A tyrosine on a loop of a bacterial DUF6194 domain-containing protein offers a binder both an aromatic ring and a hydroxyl group. Around it lie a leucine, a histidine and several arginines. All structures and outcomes here are computed, with each design judged at its predicted interface, and none is measured.

The target sequence: MDAKAMVSFLLDAFPGVETTEAFGYKFFFYADERRLPFATLASSDNEHDRVSNLDRPGVFRLNIGVSRETFQDLFGASKVDVSSYDFTELDRIMPHPDYAAQNFVCVLNPEESLEAVRSLLTEAYGLAVRRHERRQPTGGSETDDPA

The starting design, a 94-residue minibinder: MSEEEKRLLEEEARLYEEIREKIKREFPELSEKELGFVVLVIKAYGGAVFGELTEEYEGEGMSEVEAMKEALKELKEELKEIERAVVEVFVKRR

Folding the sequences together gives this model.
Amino acid sequence: MDAKAMVSFLLDAFPGVETTEAFGYKFFFYADERRLPFATLASSDNEHDRVSNLDRPGVFRLNIGVSRETFQDLFGASKVDVSSYDFTELDRIMPHPDYAAQNFVCVLNPEESLEAVRSLLTEAYGLAVRRHERRQPTGGSETDDPA
Amino acid sequence: MSEEEKRLLEEEARLYEEIREKIKREFPELSEKELGFVVLVIKAYGGAVFGELTEEYEGEGMSEVEAMKEALKELKEELKEIERAVVEVFVKRR
């Protein structure tokens, strides 16, 4: 699946998704909130992130914010040594190179992993919806969009 | 919202203010816009973690206030790693 098809899936499958671009990433948020994106996508290296060699034609990395339980189910532990992964490898669900402790996972150009990736995106979206619903007029977490 | 819930949310907000002041002292070269962005990312992660932990503790049978208290204790520790990761990516890699 190419990056354009992935973006189209994210926008078509999930109501209320908004996107913005910053720092070489496309961010996917639920509603108009500038909260934690449930997914991000990078199609090229940037000054902060070169670990996946994204300057290869057609290569992208999708990053997905999953639950703690799902992260542990995927990797068998709550703490993972990310240095043991090859982050240039395609079609492999891996812990995020920087945000594994915050339950982000990543995958480059999913193909055989695509059904699993769609499930993870659906969960991540649902977490984002739930975060939004917990917000009360006087409470809850507050976020600002990077701009 | 109960008075105790308000106090817990105020305590969360103080954690982010303490982090903002720490980063400002450690990296005085950051502009207000750059500092604002770094803190925004930390708050985005922190808020998501706090909410998720609260739900997990409620699922174990705690009241909302009890769940928030336990979640906030864990958040304090998780914010150390969140701060480290965000600063590494957006400040040290600049």

The binder faces the target with its second and third helices. Each step makes substitutions in the working design, the best binder so far, and is compared with it.

Binder F90, on the third helix, rests against target H48. Is the F90Y variant worth pursuing for binding?

Prediction: No, it binds far worse. The variant cannot be placed reliably on the target. The only addition is a hydroxyl, so this spot may lack room or a partner for a polar group.

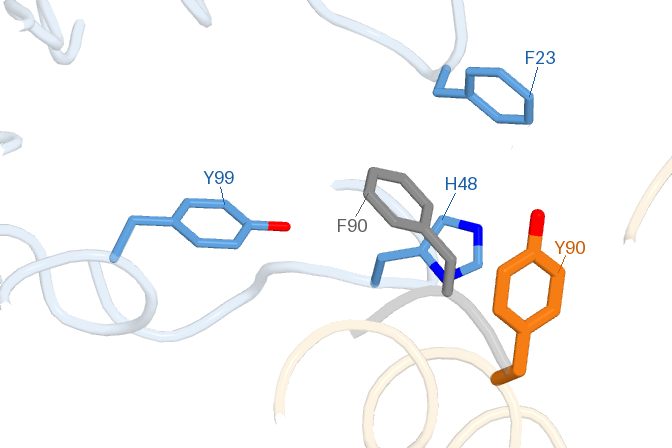
F90Y laid onto the earlier pose near target F23, H48 and Y99, with the old side chain gray, the new one orange and target residues blue. Here and below, any dashes link polar atoms that lie close in one sampled model; the description keeps to bonds found in a majority of the models.

Binder A44, on the second helix, sits against target L36. Is A44R an upgrade?

Prediction: No, a large downgrade. No dependable pose emerges. A long, charged arginine probably fits poorly where a methyl group meets a leucine.

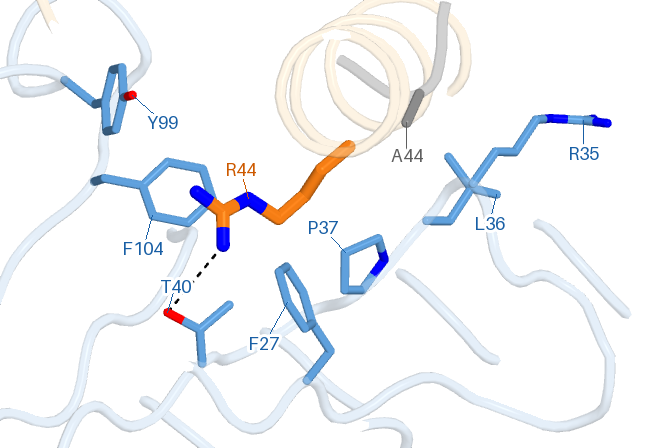
A44R with target residues including R35, L36 and F104.

Binder G51 grazes target R134, and binder A85 lies against target Y99. True or false: the G51K/A85D variant binds less tightly than the working design does.

Prediction: True, it binds less tightly. The binder adopts a different pose, in which D85 meets target R35 and forms a salt bridge with R135, while K51 finds no lasting partner. The new charge pair may not repay leaving Y99, though either substitution could be responsible.

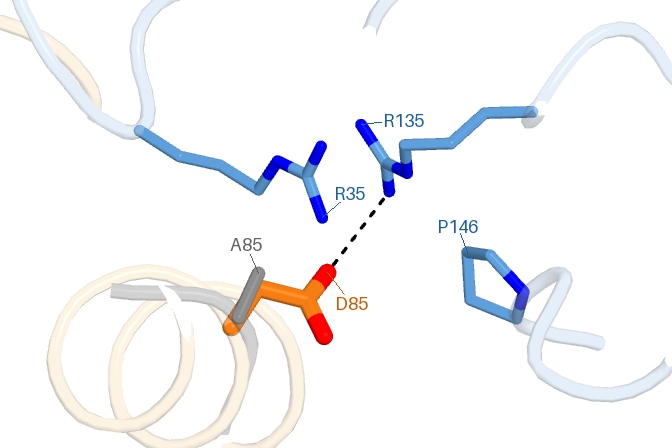
A85D near target R35 and R135, with the old binder laid onto the new pose.

Binder E74 has no regular contact with the target, while A85 touches target Y99. Is the E74A/A85L variant worth pursuing for binding?

Prediction: No, it binds much more weakly. Its position on the target becomes uncertain. Leucine may crowd Y99, but its effect is not separated here from that of E74A.

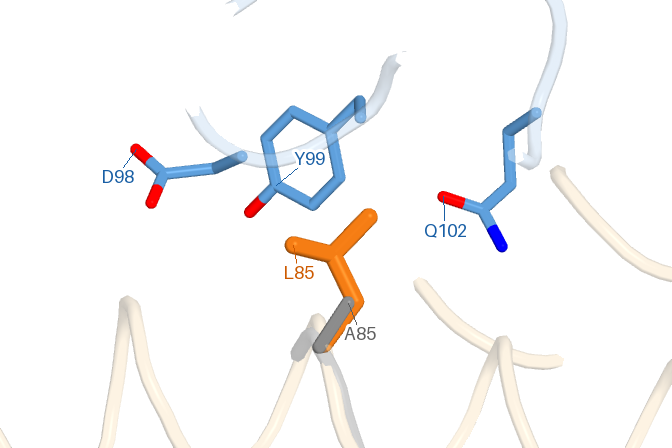
A85L laid onto the earlier pose beside target D98, Y99 and Q102.

Binder R93 lies along target H48, hydrogen-bonds to its backbone and forms a salt bridge with target D98. Is R93Y an upgrade?

Prediction: No, a steep downgrade. The complex has no trustworthy arrangement. Tyrosine lacks the positive charge that pairs with D98 and has fewer hydrogen-bond donors, which likely explains the loss.

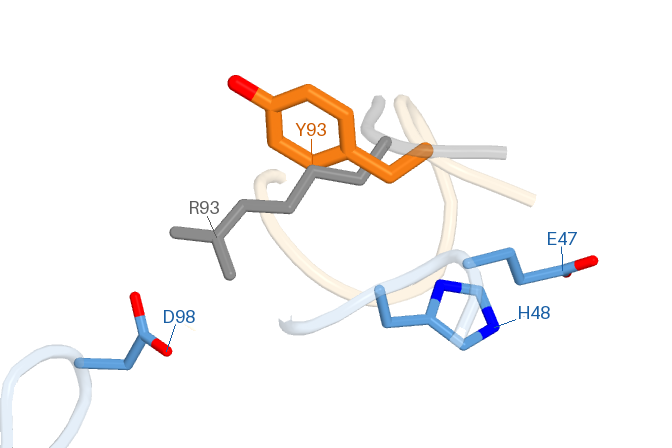
R93Y laid onto the earlier pose near target E47, H48 and D98.

Binder G51 only brushes target R134, and binder E60 has no steady partner on the target. True or false: the G51Q/E60M variant binds less tightly than the working design does.

Prediction: False; binding is roughly equal. Q51 leans on target R131 and R134, and binder E64 gains a salt bridge with R134, while M60 makes no lasting contact. The added contacts bring no clear benefit, so the starting sequence remains the working design.

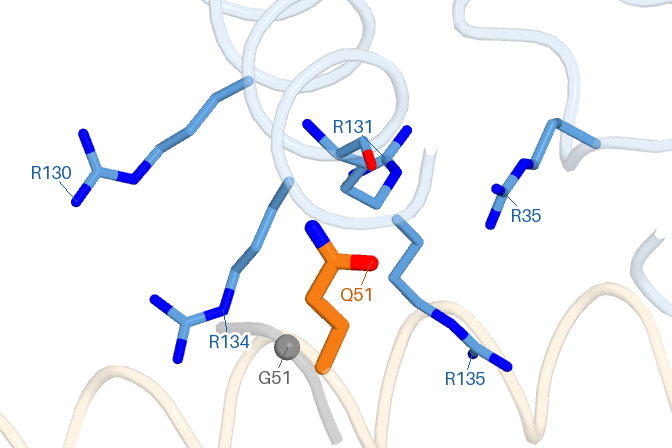
G51Q with target arginines including R131 and R134.

Binder Y45 nestles among target L36, Y99, Q102 and F104, and binder I82 touches Q102. Is the Y45V/I82V variant worth pursuing for binding?

Prediction: No, it binds far worse. It finds no reliable pose. Both side chains shrink, and losing the broad ring of Y45 plausibly matters more, though the pair cannot prove that.

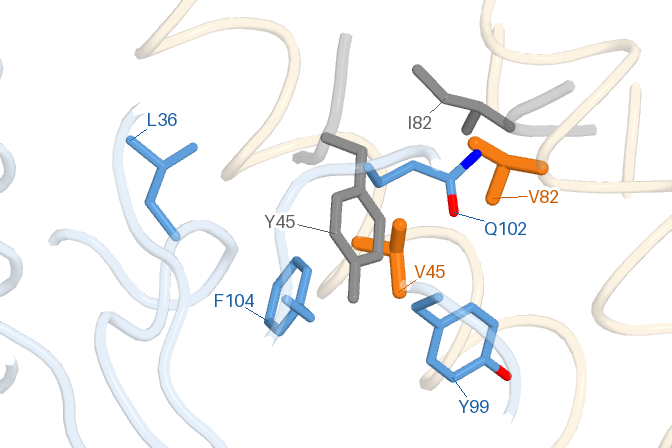
Y45V/I82V with target L36, Y99, Q102 and F104.

Binder K33 makes no persistent target contact, while A85 sits on target Y99. Is K33D/A85V an upgrade?

Prediction: No, a major downgrade. The binder's placement is again unresolved. Branched valine may fit badly against Y99 and suits a helix less than alanine does, but the charge reversal at position 33 could also contribute.

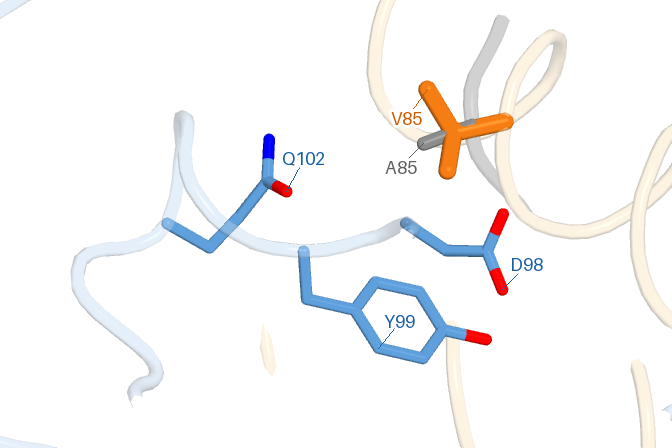
A85V beside target D98, Y99 and Q102.

Binder E52, on the second helix, skims target V66, S67, N103 and L127. Binder M62, in a loop, has no steady target contact. True or false: the E52D/M62L variant binds less tightly than the working design does.

Prediction: False; it binds much more tightly. D52 forms salt bridges with target R131 and R134, while L62 still has no regular partner. The backbone of binder G51 gains a hydrogen bond to R134 and binder V89 reaches target Y99, although binder E55 no longer nestles against target R130. The shorter acid seems well placed between the arginines, but neither substitution is tested alone. Both enter the working design.

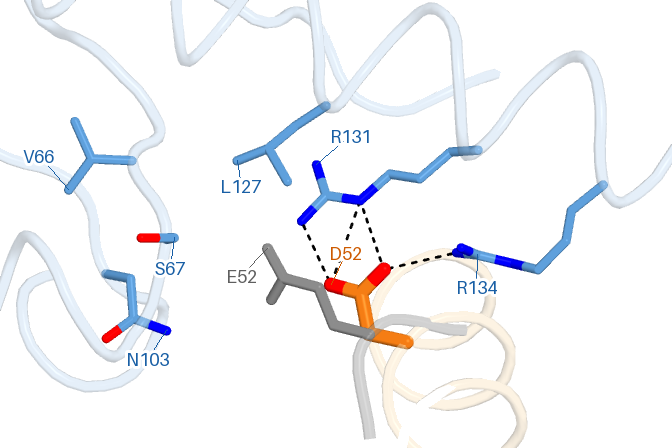
E52D with target residues including L127, R131 and R134.

In this new working design, binder A85 still rests on target Y99. Is the A85G variant worth pursuing for binding?

Prediction: No, it binds far worse. Glycine hardly reaches Y99, and a new contact between binder R94 and target H48 does not compensate. The alanine methyl probably both fills a small space against the ring and steadies the helix.

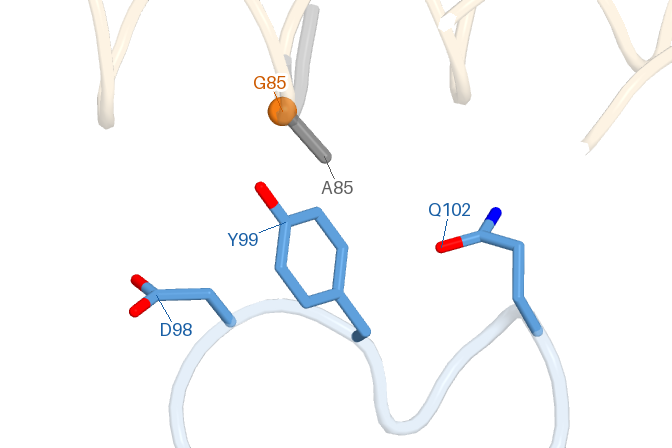
A85G beside target D98, Y99 and Q102.

Binder E81, on the third helix, touches target A101. Is E81Q an upgrade?

Prediction: No, more of a sidegrade. Q81 makes only glancing contact with target A101 and Q102, which suggests that the charge here matters little. The working design keeps E81.

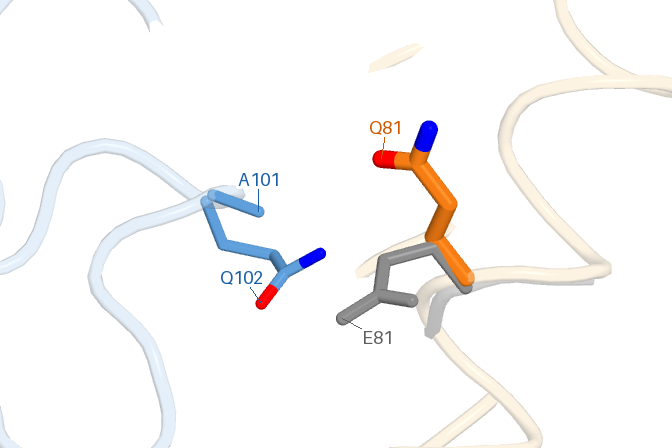
E81Q near target A101 and Q102.

Binder F90 now lies against both F23 and H48 of the target. True or false: the F90D variant binds less tightly than the working design does.

Prediction: True, far less tightly. No credible pose is found. Aspartate replaces the ring with a charge, and together with F90Y this points to a preference for a nonpolar ring.

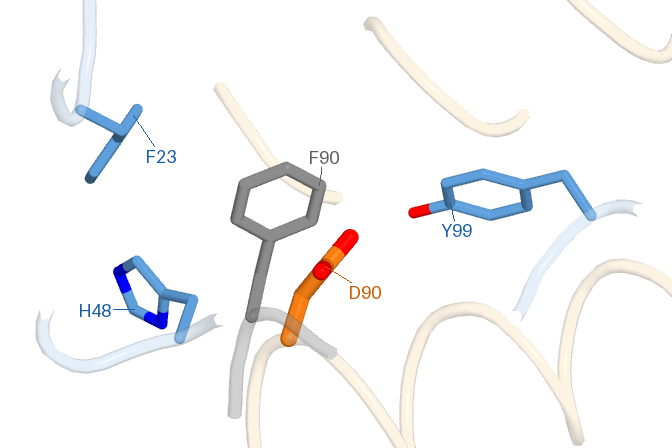
F90D laid onto the earlier pose near target F23, H48 and Y99.

Binder A44 is tucked against target R35 and L36, and binder E56 forms a salt bridge with target R68. Is the A44I/E56I variant worth pursuing for binding?

Prediction: No, it binds much worse. The pose shifts, with I44 meeting target F27 and P37 and I56 touching R68 without a salt bridge. New contacts appear, including a salt bridge from binder E12 to target R135, but binder Y45 leaves target L36 and binder G51 loses its hydrogen bond to target R134. As with A44R, bulk at position 44 may displace the helix, though the lost charge at 56 could matter too.

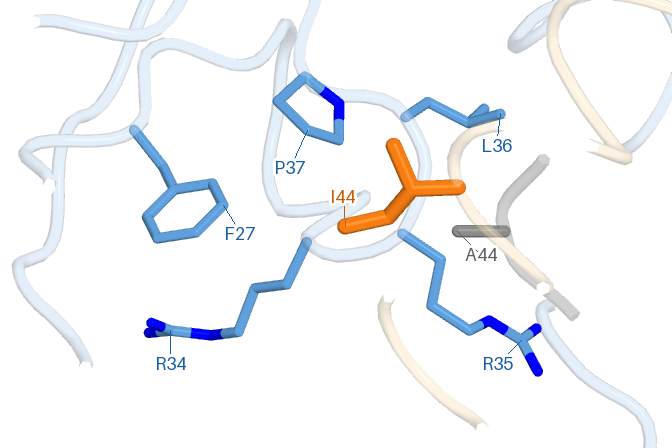
A44I with target residues including F27, L36 and P37.

Binder A85 has its methyl group against target Y99. Is A85L, on its own, an upgrade?

Prediction: No, a downgrade. L85 still touches Y99 and binder R94 picks up target H48, but binder Y45 and V89 lose Y99, and binder F90 loses target F23. Leucine appears to hold its neighbours away, while glycine seems to leave a gap, so alanine looks the best fit.

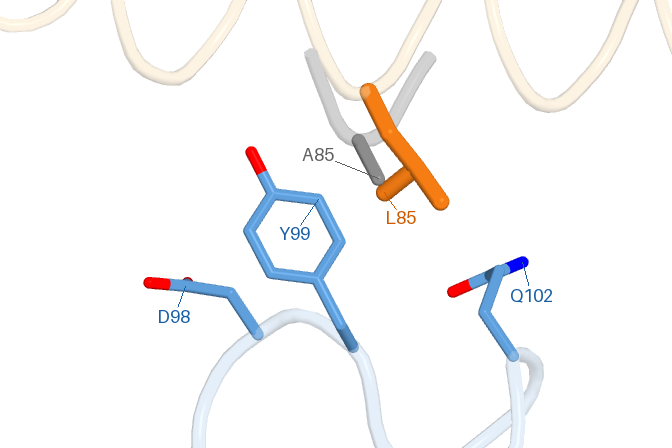
A85L beside target D98, Y99 and Q102.

Binder V86, on the third helix, makes only faint contact with target Y99. True or false: the V86T variant binds less tightly than the working design does.

Prediction: False; it binds more tightly. T86 hydrogen-bonds to Y99, and binder E55 settles back against target R130, although binder V89 loses Y99 and binder F90 loses target F23. Threonine keeps valine's shape while trading a methyl for a hydroxyl, so the likely benefit is a polar partner for the tyrosine without extra bulk. V86T joins the working design.

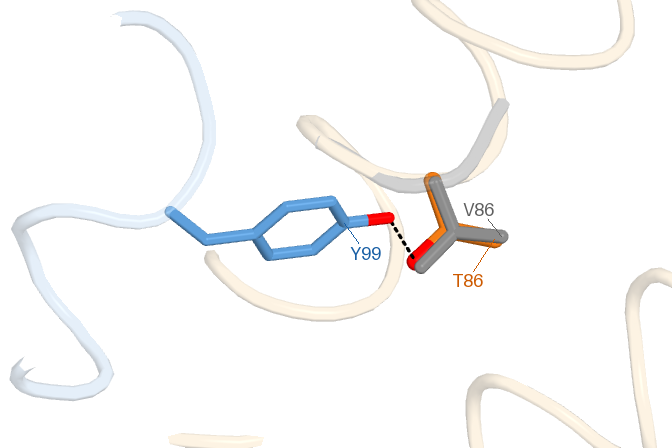
V86T next to target Y99.

Binder E55 lies along target R130 and R134, forming salt bridges with both. Binder R94, at the chain's end, brushes target E47 and H48. Is the E55D/R94K variant worth pursuing for binding?

Prediction: No, it binds far worse. D55 keeps the salt bridges but loses the snug side-chain contact, while K94 rests on H48. Glutamate's extra length may matter, but the contacts do not fully explain so large a drop, and R94K may share in it.

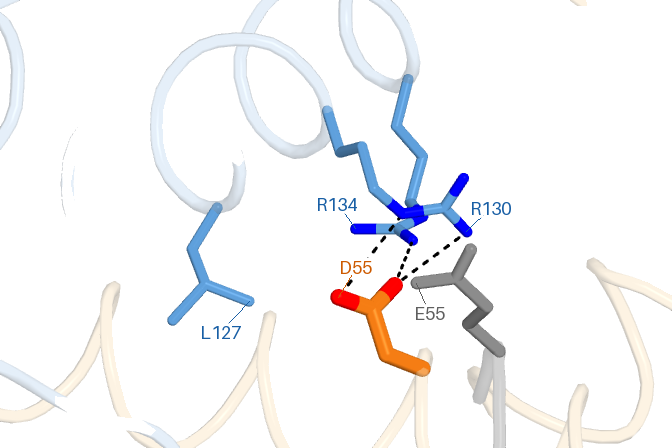
E55D near target L127, R130 and R134.

Binder Y45 touches target L36, Y99, Q102 and F104, and binder A85 touches Y99. Is Y45L/A85E an upgrade?

Prediction: No, a downgrade. L45 keeps its other partners but misses F104, and E85 hydrogen-bonds to Q102 instead of resting on Y99. Binder R94 gains target H48, while binder E55 loosens against target R130. Reduced nonpolar contact at either substituted position could account for the result.

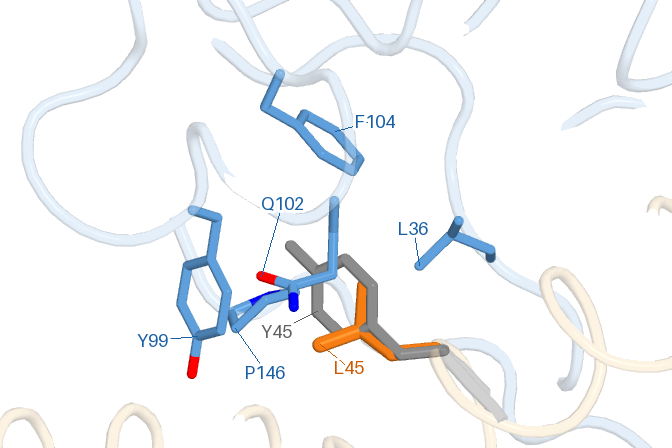
Y45L with target residues including L36, Y99, Q102 and F104.

The best design overall carries E52D/M62L/V86T. It is predicted to bind far better than the starting design, with a confidently modelled interface.

Its sequence: MSEEEKRLLEEEARLYEEIREKIKREFPELSEKELGFVVLVIKAYGGAVFGDLTEEYEGEGLSEVEAMKEALKELKEELKEIERATVEVFVKRR

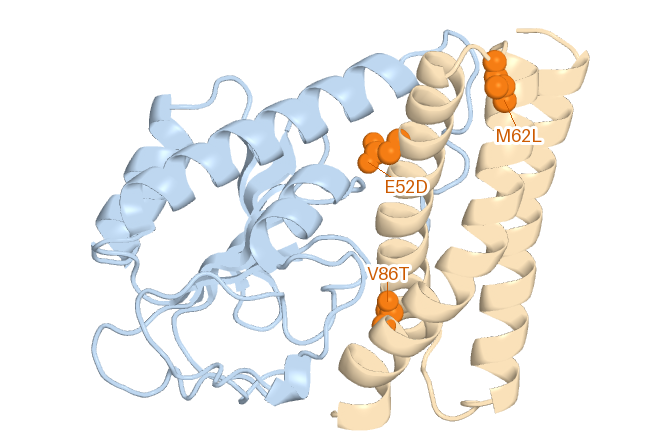
The final complex, with the target pale blue, the binder pale orange and side chains that differ from the start shown as orange spheres.

For this target, the predictions favor a close fit around its L36 and Y99: alanines at binder positions 44 and 85, a broad aromatic such as tyrosine at 45, and a small hydrogen-bonding threonine at 86. At target H48 and D98, they favor phenylalanine at binder position 90 and arginine at 93. Facing target R130, R131 and R134, they favor acids, with aspartate at binder position 52 and glutamate at 55, while binder E56 pairs with target R68. The evidence for positions 45, 52, 55 and 56 comes from paired substitutions and is less certain.

The predictions argue against bulk at binder position 44, anything larger or smaller than alanine at 85, polar groups at 90 and loss of the positive charge at 93. Positions 51, 60 and 81 appear to tolerate some change, but an added contact or salt bridge does not by itself improve predicted binding.